Changes to a minibinder against a Bacillales YiiX/YebB-like N1pC/P60 family cysteine hydrolase

Target hydrolase, possibly a single domain of the protein: MGTNGDVLVTYDNKFIVWRHGHAAIVLHDNNKIVEAWPDEGVRVAKNNWGDRFSSHKKFYILHAGAQRYTAAQSYAYSKRGKPYSLLVSKGDKSAYYCSQLVWQSWRPQGFNLDSNGVFFVTPADLENDSQTVQY

Starting binder, 79 residues: MTRREFAEKMLEIFKPAATEEDFEELRRILERLVAGESPREVGKSLISFFKRKGIYERSTRKLNIELGKIKAEFFIENR

In silico complex, binder last:
């Protein structure tokens, strides 16, 4: 589901630990994702988002050039092995929760996908940002 | 949840894993919130505290996840 650097979101409470949702970023081959997952931390997983979750949404980033998508997913990939935590600020680089990883991956590319937030970003904040476009 | 309910839940979850010194430090931070200090300022202190104590670097599902869920609930509600 989705392509290189796209943002994936779900609100399927049956299969996620955090009731406010889950989010991931699609890797360059489209067949894998990077996600911050409880007990495993930042991991590479199969891109089967639509099969995993009954609620599933995909977003491209408005006005982002192809190189931005590749750089964003490379950033997320570089964080694999970092622990999972909801106790950090969205800018922390020592541990990650799902929407923080996605937000932080796009930040160096010039996109603040939570322009009205302070410490904390939810999957809904990513979805509701004016720069993410559902398709 | 109220500020007092949040503080009590955070301390309850933390207590079994905490030294007496760490528990008292967290309690003092949370007392600032109960006394009326802004969630933004206390939130900074909470983040700094958990980072210094390395709670999330060796995540156990119970401590890290449950503290994180309670924190997220409160700060989403009060942002």
């Amino acid at each position: 589901m989705g392509t290189n650097g796209d943002v994936l979101v779900t609100y399927d409470n049956k299969f996620i630990v955090w009731r406010h949702g889950h989010a991931a970023i699609v890797l360059h081959d489209n067949n894998k994702i990077v996600e911050a997952w409880p007990d495993e931390g930042v991991r590479v997983a199969k891109n089967n988002w639509g099969d995993r979750f009954s609620s599933h949404k995909k977003f491209y980033i408005l006005h982002a050039g192809a190189q931005r998508y590749t750089a964003a997913q490379s950033y997320a990939y570089s964080k694999r092995g970092k622990p999972y935590s909801l106790l950090v600020s969205k800018g922390d680089k020592s541990a990650y929760y799902c929407s923080q990883l996605v937000w932080q991956s796009w930040r160096p590319q010039g996109f603040n996908l939570d322009s009205n937030g302070v410490f904390f970003v939810t999957p809904a904040d990513l979805e509701n940002d004016s720069q993410t476009v559902q398709y | 949840m109220t500020r007092r309910e949040f503080a009590e839940k955070m301390l309850e979850i933390f207590k079994p894993a905490a030294t007496e010194e760490d528990f008292e430090e967290l309690r003092r931070i949370l007392e600032r919130l109960v006394a009326g200090e802004s969630p933004r300022e206390v939130g900074k202190s909470l983040i700094s505290f958990f980072k210094r104590k390395g709670i999330y670097e060796r995540s156990t599902r119970k401590l890290n996840i449950e503290l994180g869920k309670i924190k997220a609930e409160f700060f989403i509600e009060n942002r």

The site is made mostly of target loops. The binder's third helix lies against target Leu87, Ser89, Val118 and Phe119, and the loop after it meets target Ser85, Val88, Ser94 and Ala95. The fourth helix runs along target residues 84 to 87 toward Trp18 and Phe120. Target Arg19, Asp39, Asp92 and Asp125 form salt bridges with the binder.

All structures and outcomes here are computed predictions, not measurements. Each trial modifies the best design so far, called the reference, and is compared with it.

Trial 1 is Asn64Tyr, in the fourth helix. All told, the variant is predicted to bind the target about as well as the reference. Asn64 hydrogen bonds to target Ser85 and the backbone of Tyr84, whereas the tyrosine rests against target Leu87. The new nonpolar contact may offset the lost polar ones. The starting design remains the reference.

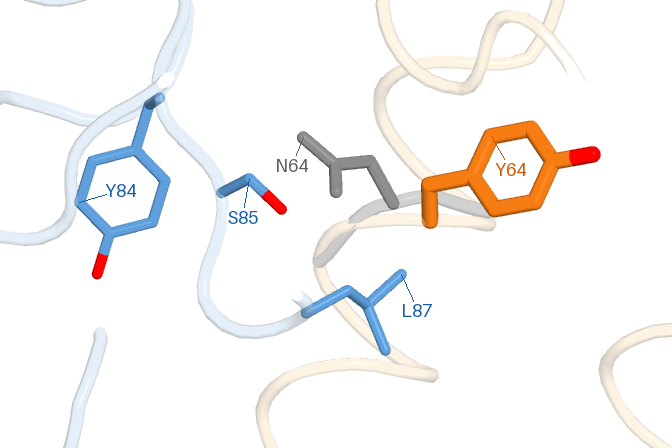
Asn64Tyr beside target Tyr84, Ser85 and Leu87, with the old side chain gray, the new one orange and target residues blue. The close-ups each come from a single predicted structure, whose polar contacts are dashed; a bond that most other predictions lack is treated as absent in the text.

Trial 2 pairs Arg61Pro with Asn64Val in the fourth helix. The predicted interaction with the target suffers badly. The changes remove the side chains that pair with target Asp39 and hydrogen bond to target Tyr84 and Ser85, and the variant cannot be placed reliably. Proline and valine may both unsettle the helix, but their effects are not separated.

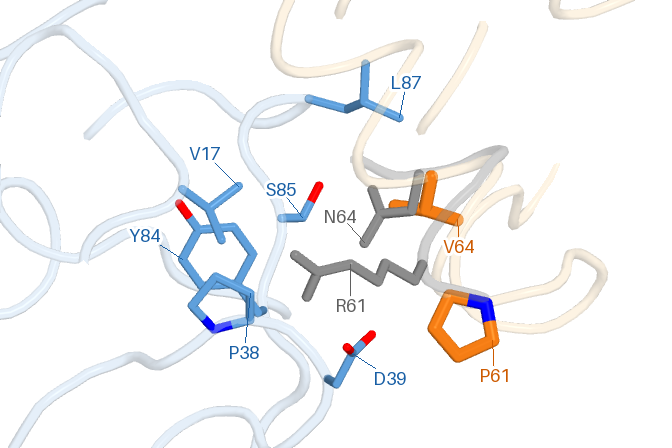
Arg61Pro and Asn64Val with target Pro38, Asp39, Tyr84 and Ser85.

Trial 3 is Gly68Ile, further along that helix. With this change, the binder is expected to bind far less tightly. Gly68 only grazes target Leu86 and Leu87, and the isoleucine variant has no dependable binding position. The lack of a side chain probably lets the helix approach this loop, leaving little room for a branched group.

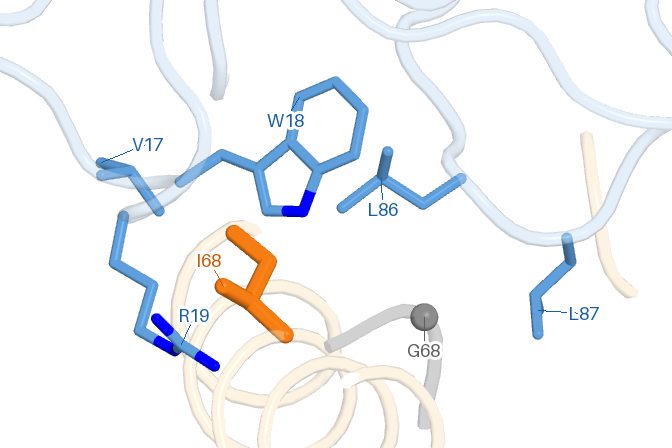
Gly68Ile, with the variant laid onto the reference pose, near target Trp18, Leu86 and Leu87.

Trial 4 is Tyr56Pro, in the loop between the third and fourth helices. The variant is a keeper, predicted to bind the target far better. Tyr56 spreads over target Ser85, Val88, Ser94 and Ala95, while proline retains only Val88. However, binder Glu57 now hydrogen bonds to target Ser94, and binder Asn64 forms a backbone-to-backbone hydrogen bond with target Leu86. Binder Lys44 leaves target Phe119. A smaller, more rigid residue plausibly lets its neighbors seat better. This becomes the reference.

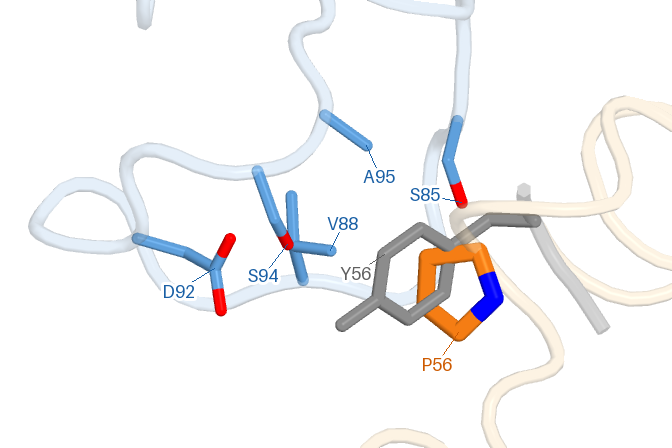
Tyr56Pro among target Ser85, Val88, Ser94 and Ala95.

Trial 5 is Glu57Ser, in the same loop. The change is strongly unfavorable for predicted binding. Glutamate lies against target Ser94 and hydrogen bonds to it, while serine makes no lasting contact, presumably because it is too short. The backbone bond from binder Asn64 to target Leu86 also goes, although binder Lys71 gains a hydrogen bond to that leucine's backbone.

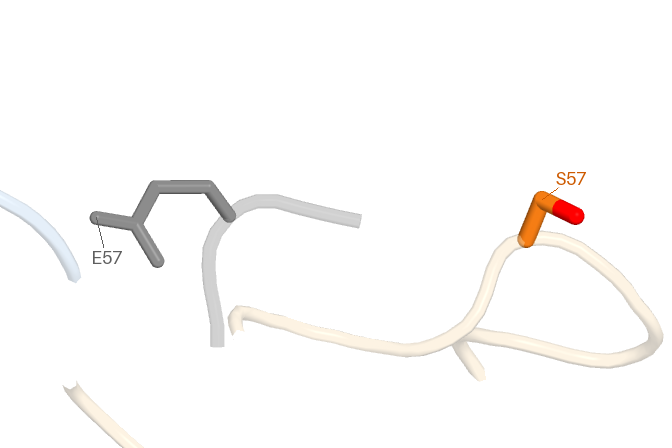
Glu57Ser, with the old binder laid onto the new pose and no target residue close enough to draw.

Trial 6 combines Gly68Ile and Lys69Trp in the fourth helix. For this variant, modelled binding deteriorates sharply. Gly68 sits just at the edge of target Leu86 and Leu87, and Lys69 brushes target Val17, Trp18 and Leu86. Again no reliable pose emerges. Isoleucine alone does similar damage in trial 3, so little can be concluded about the tryptophan.

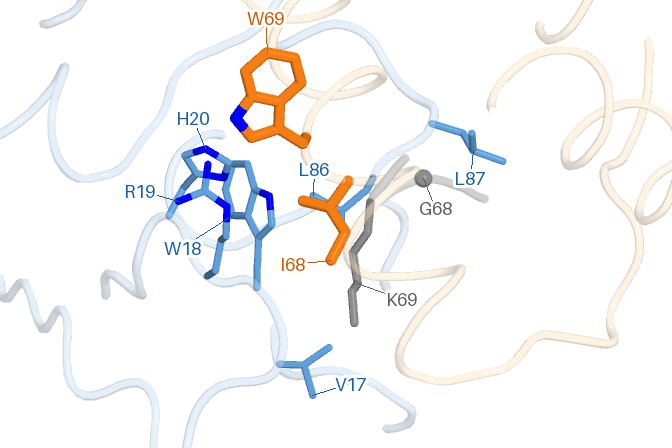
Gly68Ile and Lys69Trp, with the variant laid onto the reference pose, near target Val17, Trp18, Leu86 and Leu87.

Trial 7 makes Leu63Ile, Leu67Met and Phe75Tyr, all in the fourth helix. All told, the variant is predicted to bind much more weakly. Position 63 loses a marginal contact with target Leu87, while Met67 still meets that leucine and Tyr75 still meets target Phe119. Elsewhere, binder Glu57 and Asn64 pack less well against target Ser94 and Ser85, and the Asn64 backbone bond to target Leu86 disappears. The helix may shift, but no single change can be blamed.

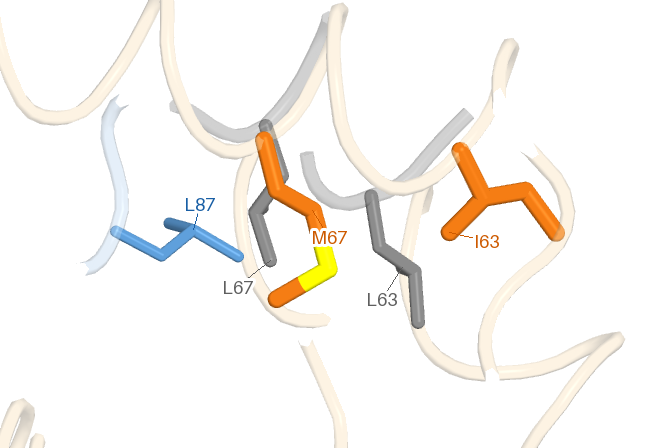
Leu63Ile and Leu67Met beside target Leu87.

Trial 8 joins Glu57Ser to Glu73Asp in the fourth helix. The computed interaction suffers greatly. Ser57 again lets go of target Ser94. Asp73 keeps the salt bridge to target Arg19 and adds hydrogen bonds to target Trp18 and His20, and binder Glu77 also pairs with that arginine. Given trial 5, the serine is the likelier cause of the loss.

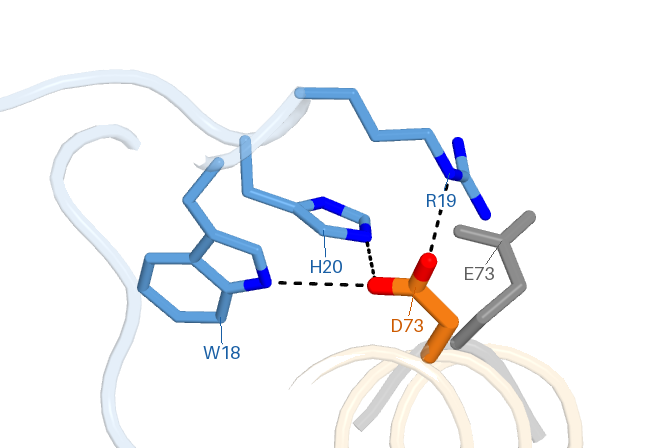
Glu73Asp with target Trp18, Arg19 and His20.

Trial 9 makes Ile47Val in the third helix and Lys69Leu in the fourth. With these changes, the binder is expected to bind more tightly. Val47 keeps target Phe119 and trades Ser89 for Val88. Leu69 settles against target Val17, Trp18 and Leu86, a nonpolar patch the lysine hardly reaches. Binder Ile65 gains contact with target Asp39, and binder Ile76 with target Trp18. Covering the patch with leucine is a plausible explanation, though neither change is tested alone. Both enter the reference.

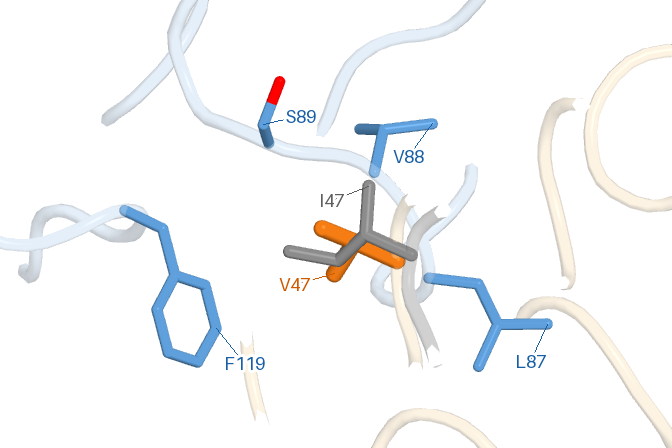
Ile47Val near target Leu87, Val88, Ser89 and Phe119.

Trial 10 makes Gly43Tyr in the third helix, with Lys71Phe and Glu73Asp in the fourth. The predicted interaction benefits. Where glycine scarcely meets target Phe119, Tyr43 hydrogen bonds to its backbone and lies against both it and Phe120. Phe71 gives up the lysine's hydrogen bond to target Leu86 but spans target Leu87 and Phe120. Asp73 holds target Arg19 and adds a hydrogen bond to His20. Binder Val47 loses target Phe119. The new rings appear to suit the target's aromatic pair, but the gain belongs to the three changes together, and all enter the reference.

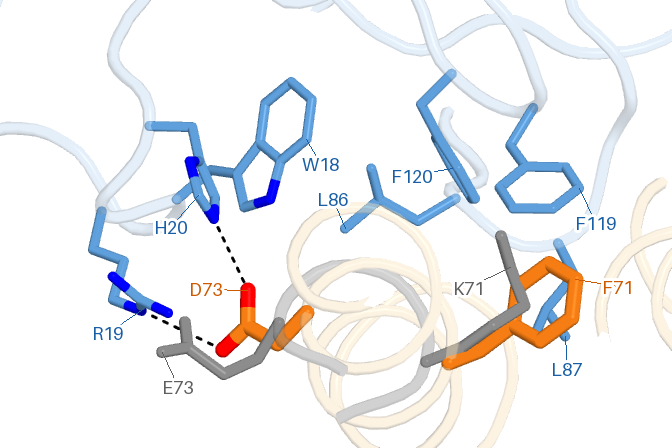
Lys71Phe and Glu73Asp with target Arg19, His20, Leu86, Leu87 and Phe120.

Trial 11 is Arg58Lys, in the binder loop. The change is unfavorable for predicted binding. Neither side chain holds a steady contact with the target, and the only new contact is between binder Ala72 and target Leu86. The contacts do not explain this result.

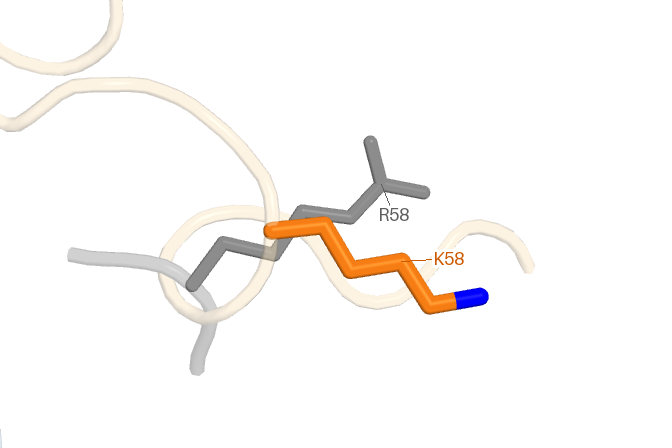
Arg58Lys, with no target residue near enough to draw.

Trial 12 makes Val47His, Pro56Ile and Arg61Lys, in the loop and its flanking helices. For this variant, modelled binding deteriorates. Valine rests on target Ser89, and histidine adds hydrogen bonds to that residue's backbone and to target Asp92. Ile56 leaves target Val88 for Ser85, Leu87 and Ala95. Lys61 replaces the salt bridge to target Asp39 with a bond to its backbone. Meanwhile, binder Asn64 loses its hydrogen bonds to target Tyr84 and Ser85, and binder Glu57 its packing against target Ser94. The new contacts may come at the expense of the loop's fit.

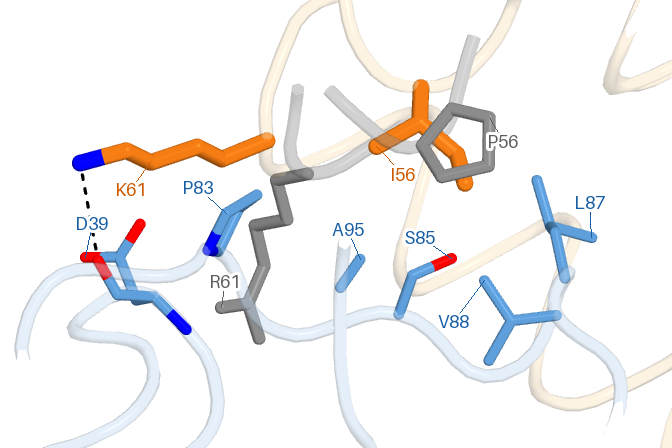
Pro56Ile and Arg61Lys with target Asp39, Ser85, Leu87, Val88 and Ala95.

Trial 13 makes Pro56Val and Glu57Pro in the loop, and Phe75Val in the fourth helix. All told, the variant is predicted to bind more weakly. Val56 moves from target Val88 to Ser85 and Leu87. Pro57 meets target Pro83 and has no side-chain group to bond with Ser94. Val75 keeps target Phe120 but loses Phe119, and binder Tyr43 loosens its hold on that pair. Either the altered loop or the thinner aromatic packing could be responsible.

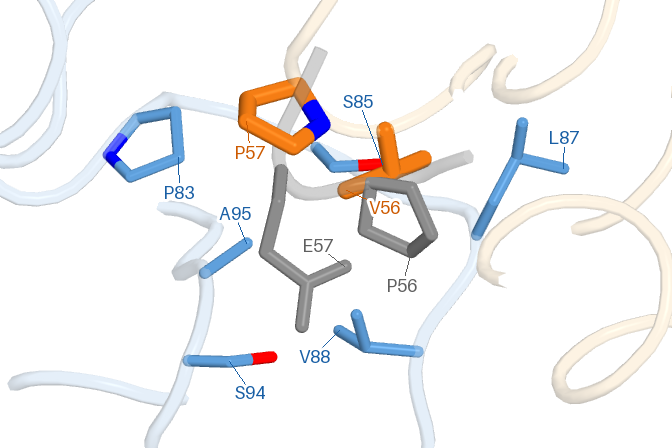
Pro56Val and Glu57Pro with target Pro83, Ser85, Leu87, Val88 and Ser94.

Trial 14 combines Glu57Ser and Arg58Lys. The computed interaction suffers. Ser57 gives up target Ser94 and only skims Pro83, while Lys58 lightly brushes target Gly81 and Pro83. Binder Asn64 loses its hydrogen bonds to target Ser85 and Leu86. The direction agrees with the trials of each change alone.

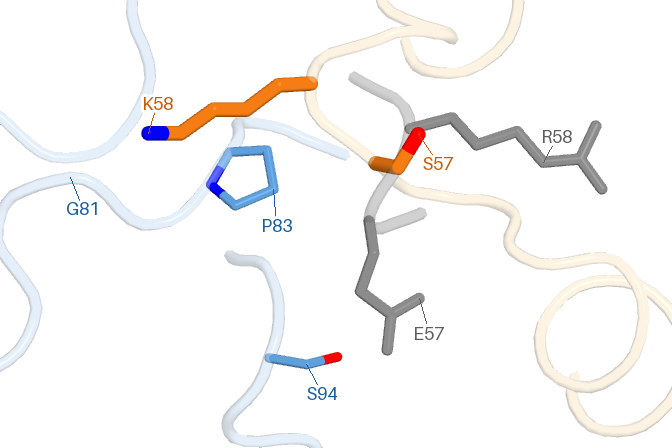
Glu57Ser and Arg58Lys near target Gly81, Pro83 and Ser94.

Trial 15 makes Lys51Tyr in the third helix, with Leu67Tyr and Phe71Met in the fourth. With these changes, the binder is expected to bind far less tightly. Tyr51 touches target Asp92 but cannot form the lysine's salt bridge. Tyr67 largely loses contact with target Leu87, while Met71 keeps target Leu87 and Phe120. The hydrogen bond from binder Tyr43 moves from the backbone of target Phe119 to that of Val88. Lost charge pairing and poorer nonpolar fit may both contribute.

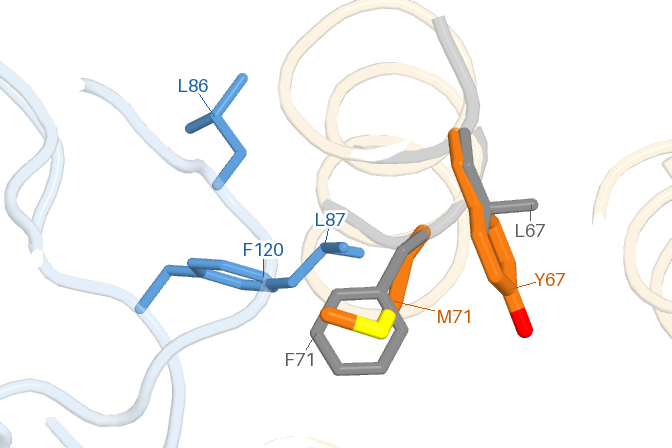
Leu67Tyr and Phe71Met beside target Leu86, Leu87 and Phe120.

Trial 16 makes Pro39Asn and Arg40Glu in the third helix, and Arg61Ala in the fourth. The prediction is no real gain, no real loss. Binder Asn39 meets target Phe119 more fully than proline does, and Glu40 stays against that ring despite the reversed charge. Ala61 still touches target Asp39 without a salt bridge, and binder Asn64 loses its bonds to the backbones of target Tyr84 and Leu86. These interactions seem dispensable here, or are compensated. The reference stays.

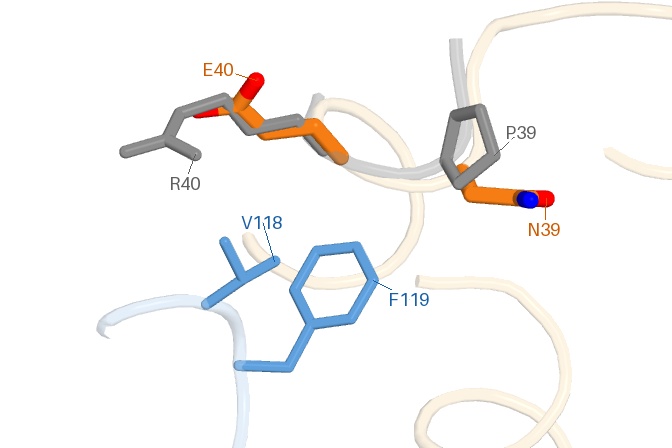
Pro39Asn and Arg40Glu beside target Val118 and Phe119.

The best design is the variant from trial 10, carrying Gly43Tyr, Ile47Val, Tyr56Pro, Lys69Leu, Lys71Phe and Glu73Asp. It is predicted to bind far better than the start, and its interface is modelled with confidence.

Final binder: MTRREFAEKMLEIFKPAATEEDFEELRRILERLVAGESPREVYKSLVSFFKRKGIPERSTRKLNIELGLIFADFFIENR

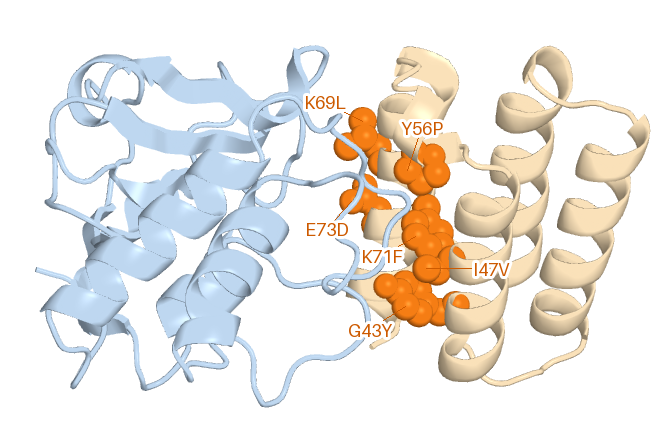
The whole final complex, with the target pale blue, the binder pale orange and side chains that differ from the start as orange spheres.

The predictions favor a binder that covers the target's nonpolar loop residues. Binder Phe50, Leu67 and Phe71 gather around target Leu87, and binder Leu69 covers target Val17, Trp18 and Leu86. Aromatic side chains at binder positions 43, 71 and 75 meet the target's Phe119 and Phe120 patch, while binder Ala72 and Ile76 lie against target Trp18 and Phe120. Most of this support comes from grouped changes or from contacts alone.

The clearest single-change preferences are proline at binder position 56, glutamate at 57 to reach target Ser94, arginine over lysine at 58, and glycine over isoleucine at 68. Around these, the favored design pairs binder Lys51, Asp73 and Arg79 with target Asp92, Arg19 and Asp125, respectively. Binder positions 39, 40, 61 and 64 tolerate some substitutions. The predictions argue against bulk at 68, shortening the side chain at 57, and the tested combinations that put proline at 61, remove it from 56, or replace Leu67 or Phe75.